# Side-chain swaps in a minibinder against the WSC domain of sialate:O-sulfotransferase 1

The target is the WSC domain of human sialate:O-sulfotransferase 1.

Target sequence: RGTYIGCFSDDGHERTLKGAVFYDLRKMTVSHCQDACAERSYVYAGLEAGAECYCGNRLPAVSVGLEECNHECKGEKGSVCGAVDRLSVYRVD

Starting binder sequence: SPAAEVIRVFDEELSAASDGQLSAFRIFGKVLSDGPAAFDYSELPPEEQEAWDGLMSGTRRYLVDLSDEELDRVAAVVRERLAAR

The two are predicted to dock like this:
């Protein structure tokens, strides 16, 4: 699977991962997002708010502390899928 | 309730939307209704991107708290609103 890069700010001013977008409000997992972005040949996969997946080719500009990405994935207890306004970013190429 | 807030935001945004922004609202309904949903944000026209961004910025904090049953109910209401437009 992909390599964890870190936790990044996504405060809504400028989206940093601007490619494909995937949502699974019921069953999102880190693997699902990574596989979806890799299938579409993106470099990065970012998870946000437990259920949101953003793909892109540029790393977000603003890293934050890893503890700020603390929202469980909707599809996998114990896994972290970012947080509100926070992206858990993986490199998936 | 978080479900009532999602519906309230949806109704407010839809009432202000132009006809050129309706795809964003239909995508939002799709995101709520079934399992995984996907789209390419960069391929949306700018006005659709703006509408999508407004919907998500207004609803994200409520969506995170919804149970599957609440999501089913919200999805049904959103679908009815879109059908009435």
């Amino acid at each position: 699977r992909g390599t964890y890069i870190g936790c990044f700010s996504d405060d809504g001013h400028e989206r940093t991962l601007k490619g494909a977008v995937f949502y699974d409000l019921r069953k999102m997992t880190v693997s699902h997002c990574q596989d979806a972005c890799a299938e579409r040949s993106y470099v990065y996969a970012g998870l946000e708010a437990g259920a949101e997946c953003y793909c892109g080719n540029r790393l977000p500009a603003v890293s934050v502390g890893l503890e700020e990405c603390n929202h469980e994935c909707k599809g996998e207890k114990g896994s972290v899928c970012g947080a509100v306004d926070r992206l858990s970013v993986y490199r998936v190429d | 309730s978080p479900a009532a807030e999602v519906i309230r935001v949806f109704d407010e945004e839809l009432s202000a939307a132009s006809d050129g922004q309706l795809s964003a609202f239909r995508i939002f309904g799709k995101v709520l209704s079934d399992g995984p949903a996907a789209f390419d944000y960069s391929e949306l026209p700018p006005e659709e991107q703006e509408a999508w961004d407004g919907l998500m910025s207004g609803t994200r904090r409520y969506l995170v708290d919804l149970s599957d049953e609440e999501l089913d109910r919200v999805a049904a209401v959103v679908r009815e609103r879109l059908a009435a437009r």

All structures and outcomes described here are computed predictions, and none has been measured.

## The binder strand and its neighbours

The swap P36→R, in the binder's strand, scores above the starting design. The proline rests against target D24, whereas the arginine only grazes target Y23 and D24. Next to it, binder G35 gains a backbone hydrogen bond with target L25, while binder L32 and V64 lose contacts. The benefit may therefore come from freeing the backbone of proline's constraint more than from the new charge. This variant becomes the current lead.

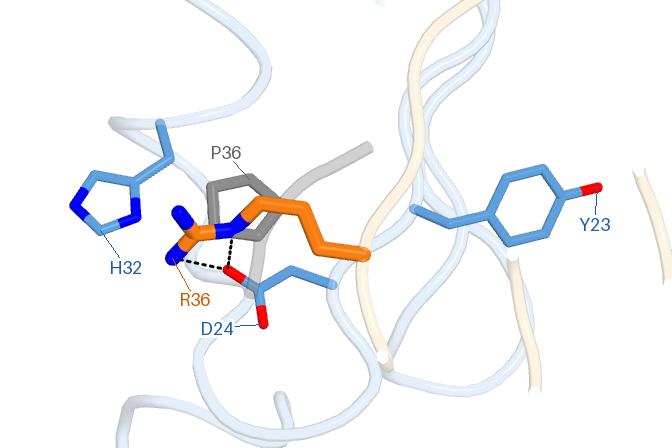
P36→R with target Y23, D24 and H32, showing the old side chain in gray, the new one in orange and target residues in blue. These views use one predicted model apiece and draw its polar contacts as dashes; the text follows the consensus of the predictions, so the two can differ.

With G35→S, in the adjoining loop, predicted binding is weaker. The backbone bond to target L25 disappears, and the serine finds no lasting partner. Binder L32 and D34 gain contacts with target R26, but the salt bridge from binder D53 to target R15 is lost. In this sequence context the loop seems to settle differently, and the current lead keeps its glycine.

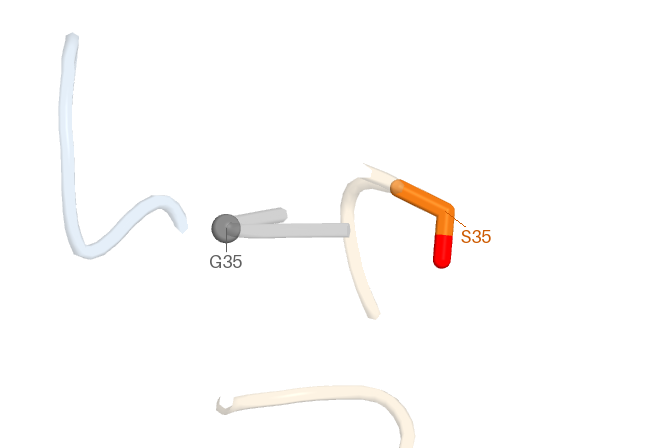
G35→S, with the old binder overlaid on the new pose and no target residue near enough to draw.

F39→S, further along the strand, scores far below the current lead. Both residues form a backbone hydrogen bond with target V21, but only phenylalanine also lies against that valine. Serine is small and polar, so the result suggests that backbone pairing needs the support of a large nonpolar side chain here.

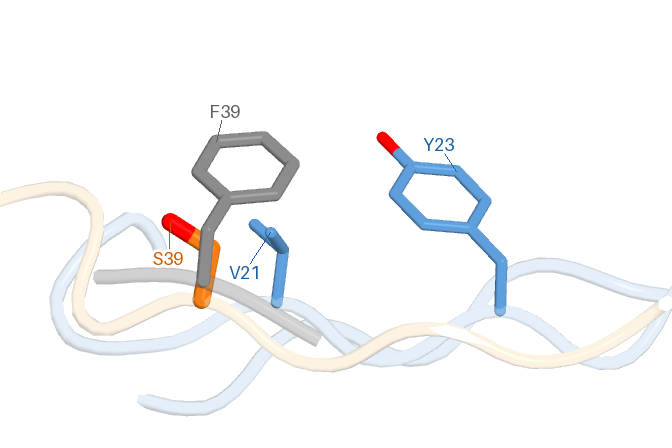
F39→S with target V21 and Y23.

The variant D34→W/F39→I is predicted to bind much worse. Binder D34, in helix 2, only brushes target R26, and the tryptophan makes no consistent contact. Isoleucine keeps both the backbone bond and the side-chain contact with target V21. However, binder W52 comes away from target Y23, and binder Y41 and D53 lose target R15. A branched side chain may fit less well than a flat ring, although this variant cannot separate the two swaps.

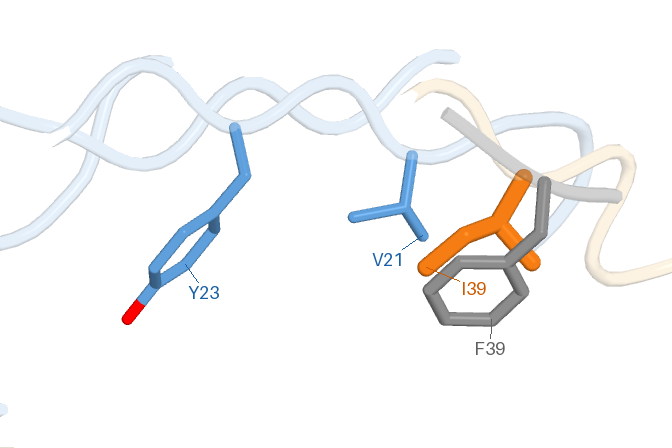
F39→I with target V21 and Y23.

For A37→R/S42→H, predicted binding is much weaker than for the current lead. In the strand, arginine preserves alanine's backbone bond to target Y23. In the following loop, serine pairs backbone to backbone with target K18, while histidine hydrogen-bonds to the K18 backbone and leans on target G19. Binder Y41 loses its contact with target K18, and binder D53 its salt bridge with target R15. Added bulk may disturb this stretch, but neither swap can be blamed alone.

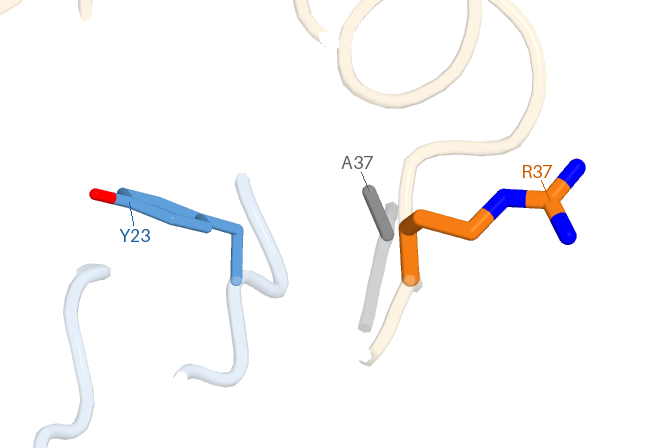
A37→R with target Y23.

F39→D scores far below the current lead. The pose shifts, and the aspartate gives up both the backbone bond and the nonpolar contact with target V21. It instead meets target F22 and forms a salt bridge with target R40. The new ion pair appears to be a poor exchange for a hydrophobic anchor that holds the strand in place.

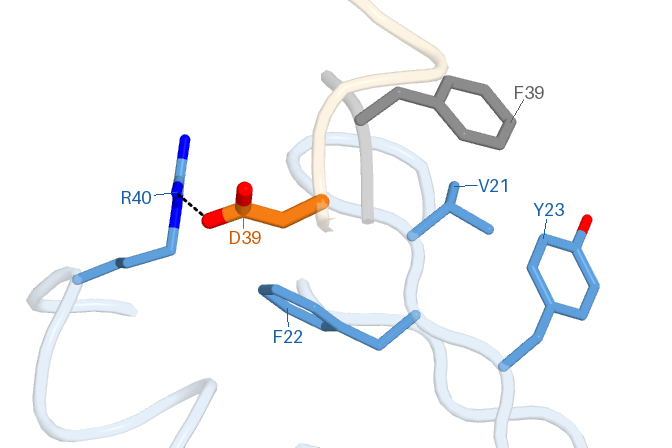
F39→D with target V21, F22, Y23 and R40.

## Helix 3 and the strand around target Y23

P45→S/M56→R is predicted to bind worse than the current lead. Loop position 45 has no stable target contact with either residue. In helix 3, methionine sits against target Y23, whereas arginine forms salt bridges with target D10, E48 and E52 and a hydrogen bond with target Y54. Meanwhile, binder Y41 and S42 lose target K18, and binder D53 loses target R15. The added charge pairs apparently fail to repay these losses, though an effect of removing the proline cannot be excluded.

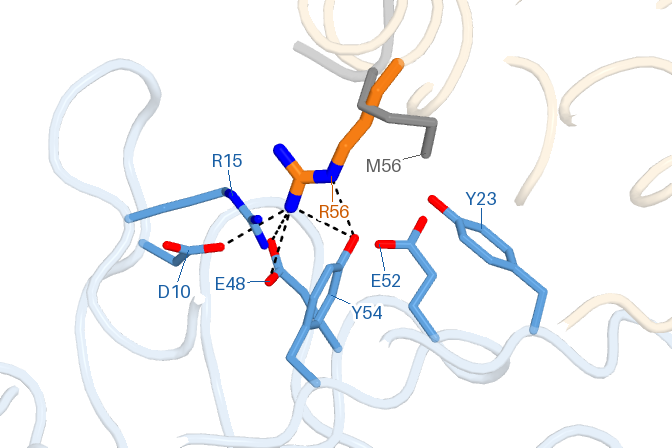
M56→R with target D10, R15, Y23, E48, E52 and Y54.

The single swap A37→Q makes predicted binding much weaker. Alanine's backbone bond to target Y23 is lost, and glutamine only skims target Y23, D24 and H32. The binder moves on the target, also breaking the backbone bonds from its G35 to target L25 and from its F39 to target V21. A small residue at position 37 probably makes it easier for the two backbones to pair closely.

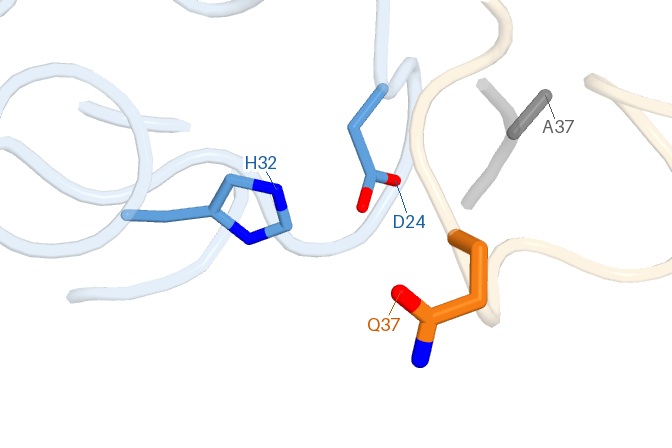
A37→Q with target D24 and H32, the old binder being overlaid on the new pose.

## Helix 2, the adjoining loop and the strand

F25→H, in binder helix 2, scores above the current lead. Neither ring makes a persistent contact with the target. The only other change brings binder R60 near the like-charged target R15, so the contacts do not explain the gain. The swap is carried forward alongside R36.

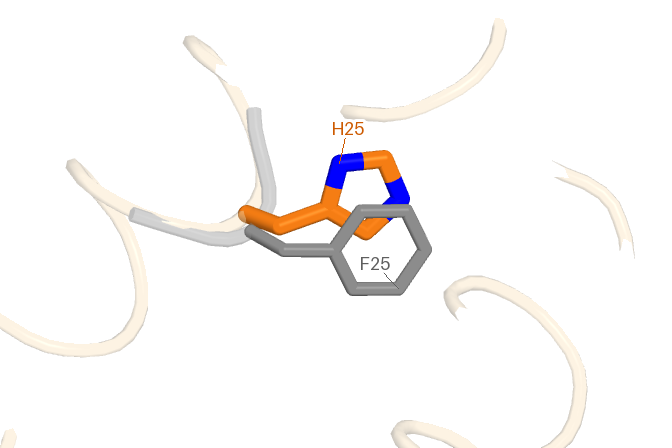
F25→H, with no target residue near enough to draw.

V31→L/G35→S is predicted to bind much better. In helix 2, leucine lies against target Y23 and L25 as valine does, and its longer side chain may fill that nonpolar space more fully. The serine this time retains the backbone bond to target L25, and it also touches and hydrogen-bonds to target R26. Nearby, binder F39 gains contact with target Y23, binder Y41 reaches target V21, and binder W52 adds a hydrogen bond to target Y23. This variant alone cannot divide the credit, and both swaps enter the current lead.

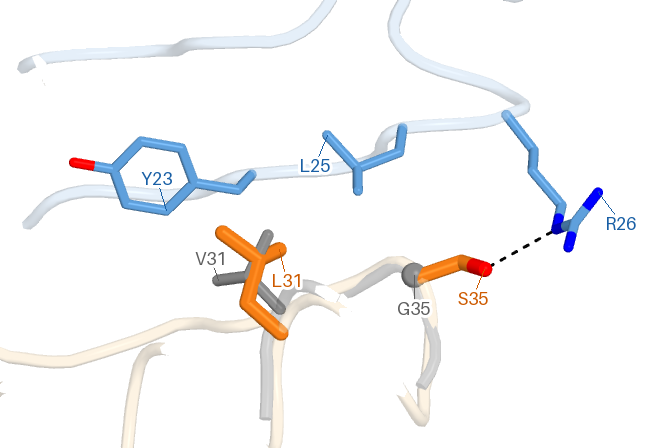
V31→L/G35→S with target Y23, L25 and R26.

F39→I, now made by itself, scores far below the current lead. Isoleucine holds the backbone bond to target V21 and still touches target Y23, but it loses the ring's side-chain contact with V21. Binder Y41 also comes away from target K18, G19 and V21, and a new salt bridge from binder D40 to target R40 does not compensate. Hydrophobicity alone thus seems insufficient at position 39, where the reach and flat shape of phenylalanine probably matter.

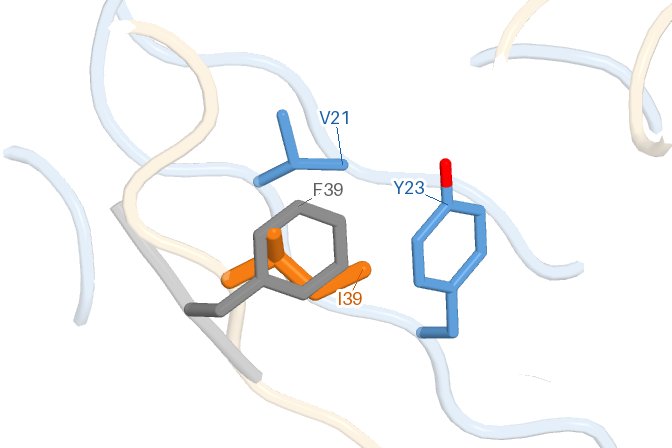
F39→I with target V21 and Y23.

The reversion S35→G leaves predicted binding about the same. Glycine keeps the backbone bond to target L25 and drops the serine's contacts with target R26, which therefore appear to add little. Because this variant retains L31, it points to V31→L as the main source of the earlier large gain. The current lead stays as it is, with S35.

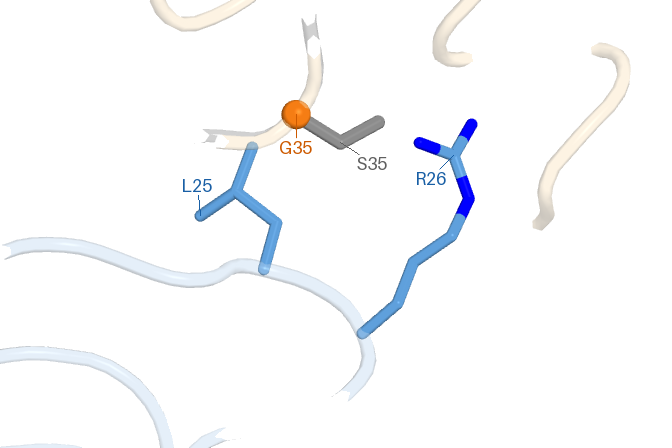
S35→G with target L25 and R26.

A37→I/D68→E scores about level with the current lead. Isoleucine maintains the backbone bond to target Y23 and adds a side-chain contact with it. In helix 4, glutamate reproduces aspartate's contact and salt bridge with target R26, as expected when the charge is conserved. Binder S35 loses its hydrogen bond to target R26, and binder V64 parts from target H71 and V84. Gains and losses may cancel, and neither swap is kept.

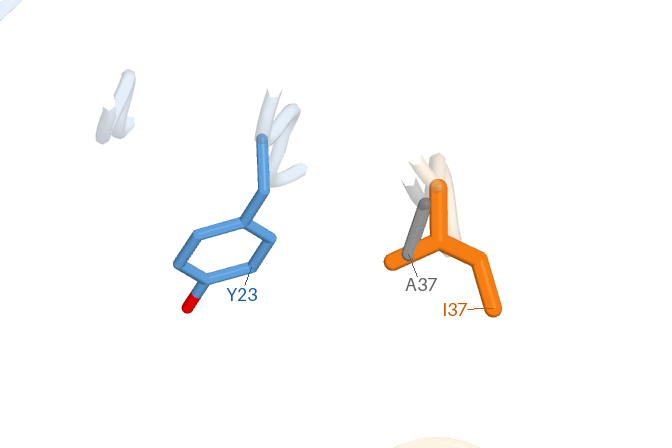
A37→I with target Y23.

With S35→G/A37→I, predicted binding is weaker. Both positions keep their backbone bonds; glycine again gives up target R26, and isoleucine again meets target Y23. Elsewhere, binder F39, Y41 and R61 lose contact with target Y23, V21 and V84, respectively. Since S35→G alone is neutral, isoleucine appears to carry a cost in this setting, perhaps by competing with binder F39 for the tyrosine. Either S35 or E68 could mask that cost in the preceding variant.

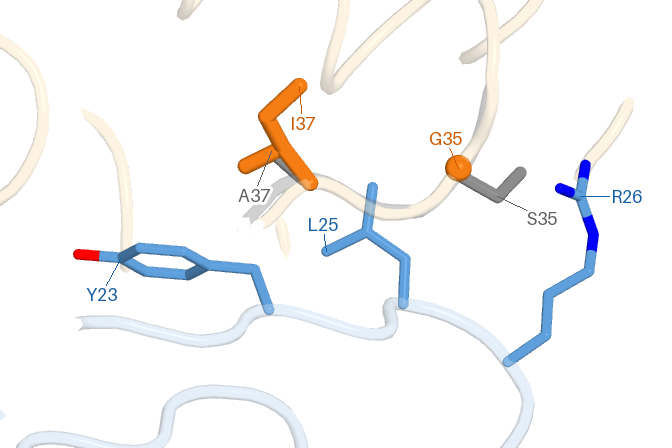
S35→G/A37→I with target Y23, L25 and R26.

## The interface as a whole

The best design overall carries F25→H/V31→L/G35→S/P36→R. It scores far above the starting design, and its interface is predicted with confidence.

Final binder sequence: SPAAEVIRVFDEELSAASDGQLSAHRIFGKLLSDSRAAFDYSELPPEEQEAWDGLMSGTRRYLVDLSDEELDRVAAVVRERLAAR

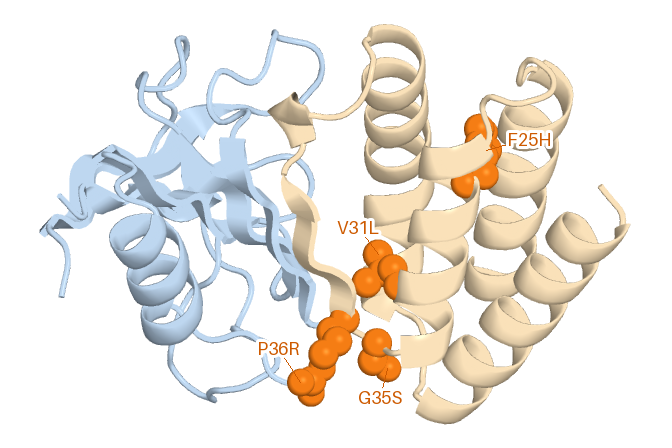
The final complex, with the target in pale blue, the binder in pale orange and the side chains that differ from the start as orange spheres.

The predictions favor a binder whose backbone pairs with the target from K18 to L25, through binder positions 35, 37, 39, 41 and 42. Around this pairing, they favor nonpolar cover for target V21, Y23 and L25, supplied by phenylalanine at 39 and leucine at 31, with support from binder Y41, W52 and M56. Alanine is the safest choice at 37. Arginine is preferred to proline at 36, and position 35 accepts glycine or serine once L31 is present. Histidine is preferred to phenylalanine at 25, for no evident reason.

Complementary charges surround this core in the model. Binder R60 faces target D10, E48, E52 and D85, binder D53 pairs with target R15, and binder D68 and D72 pair with target R26, although no swap tests these charges by removing them.

The predictions argue against small, charged or branched replacements for binder F39, and against long polar side chains at 37, most clearly glutamine. They also disfavor trading nonpolar contact or backbone pairing for extra salt bridges.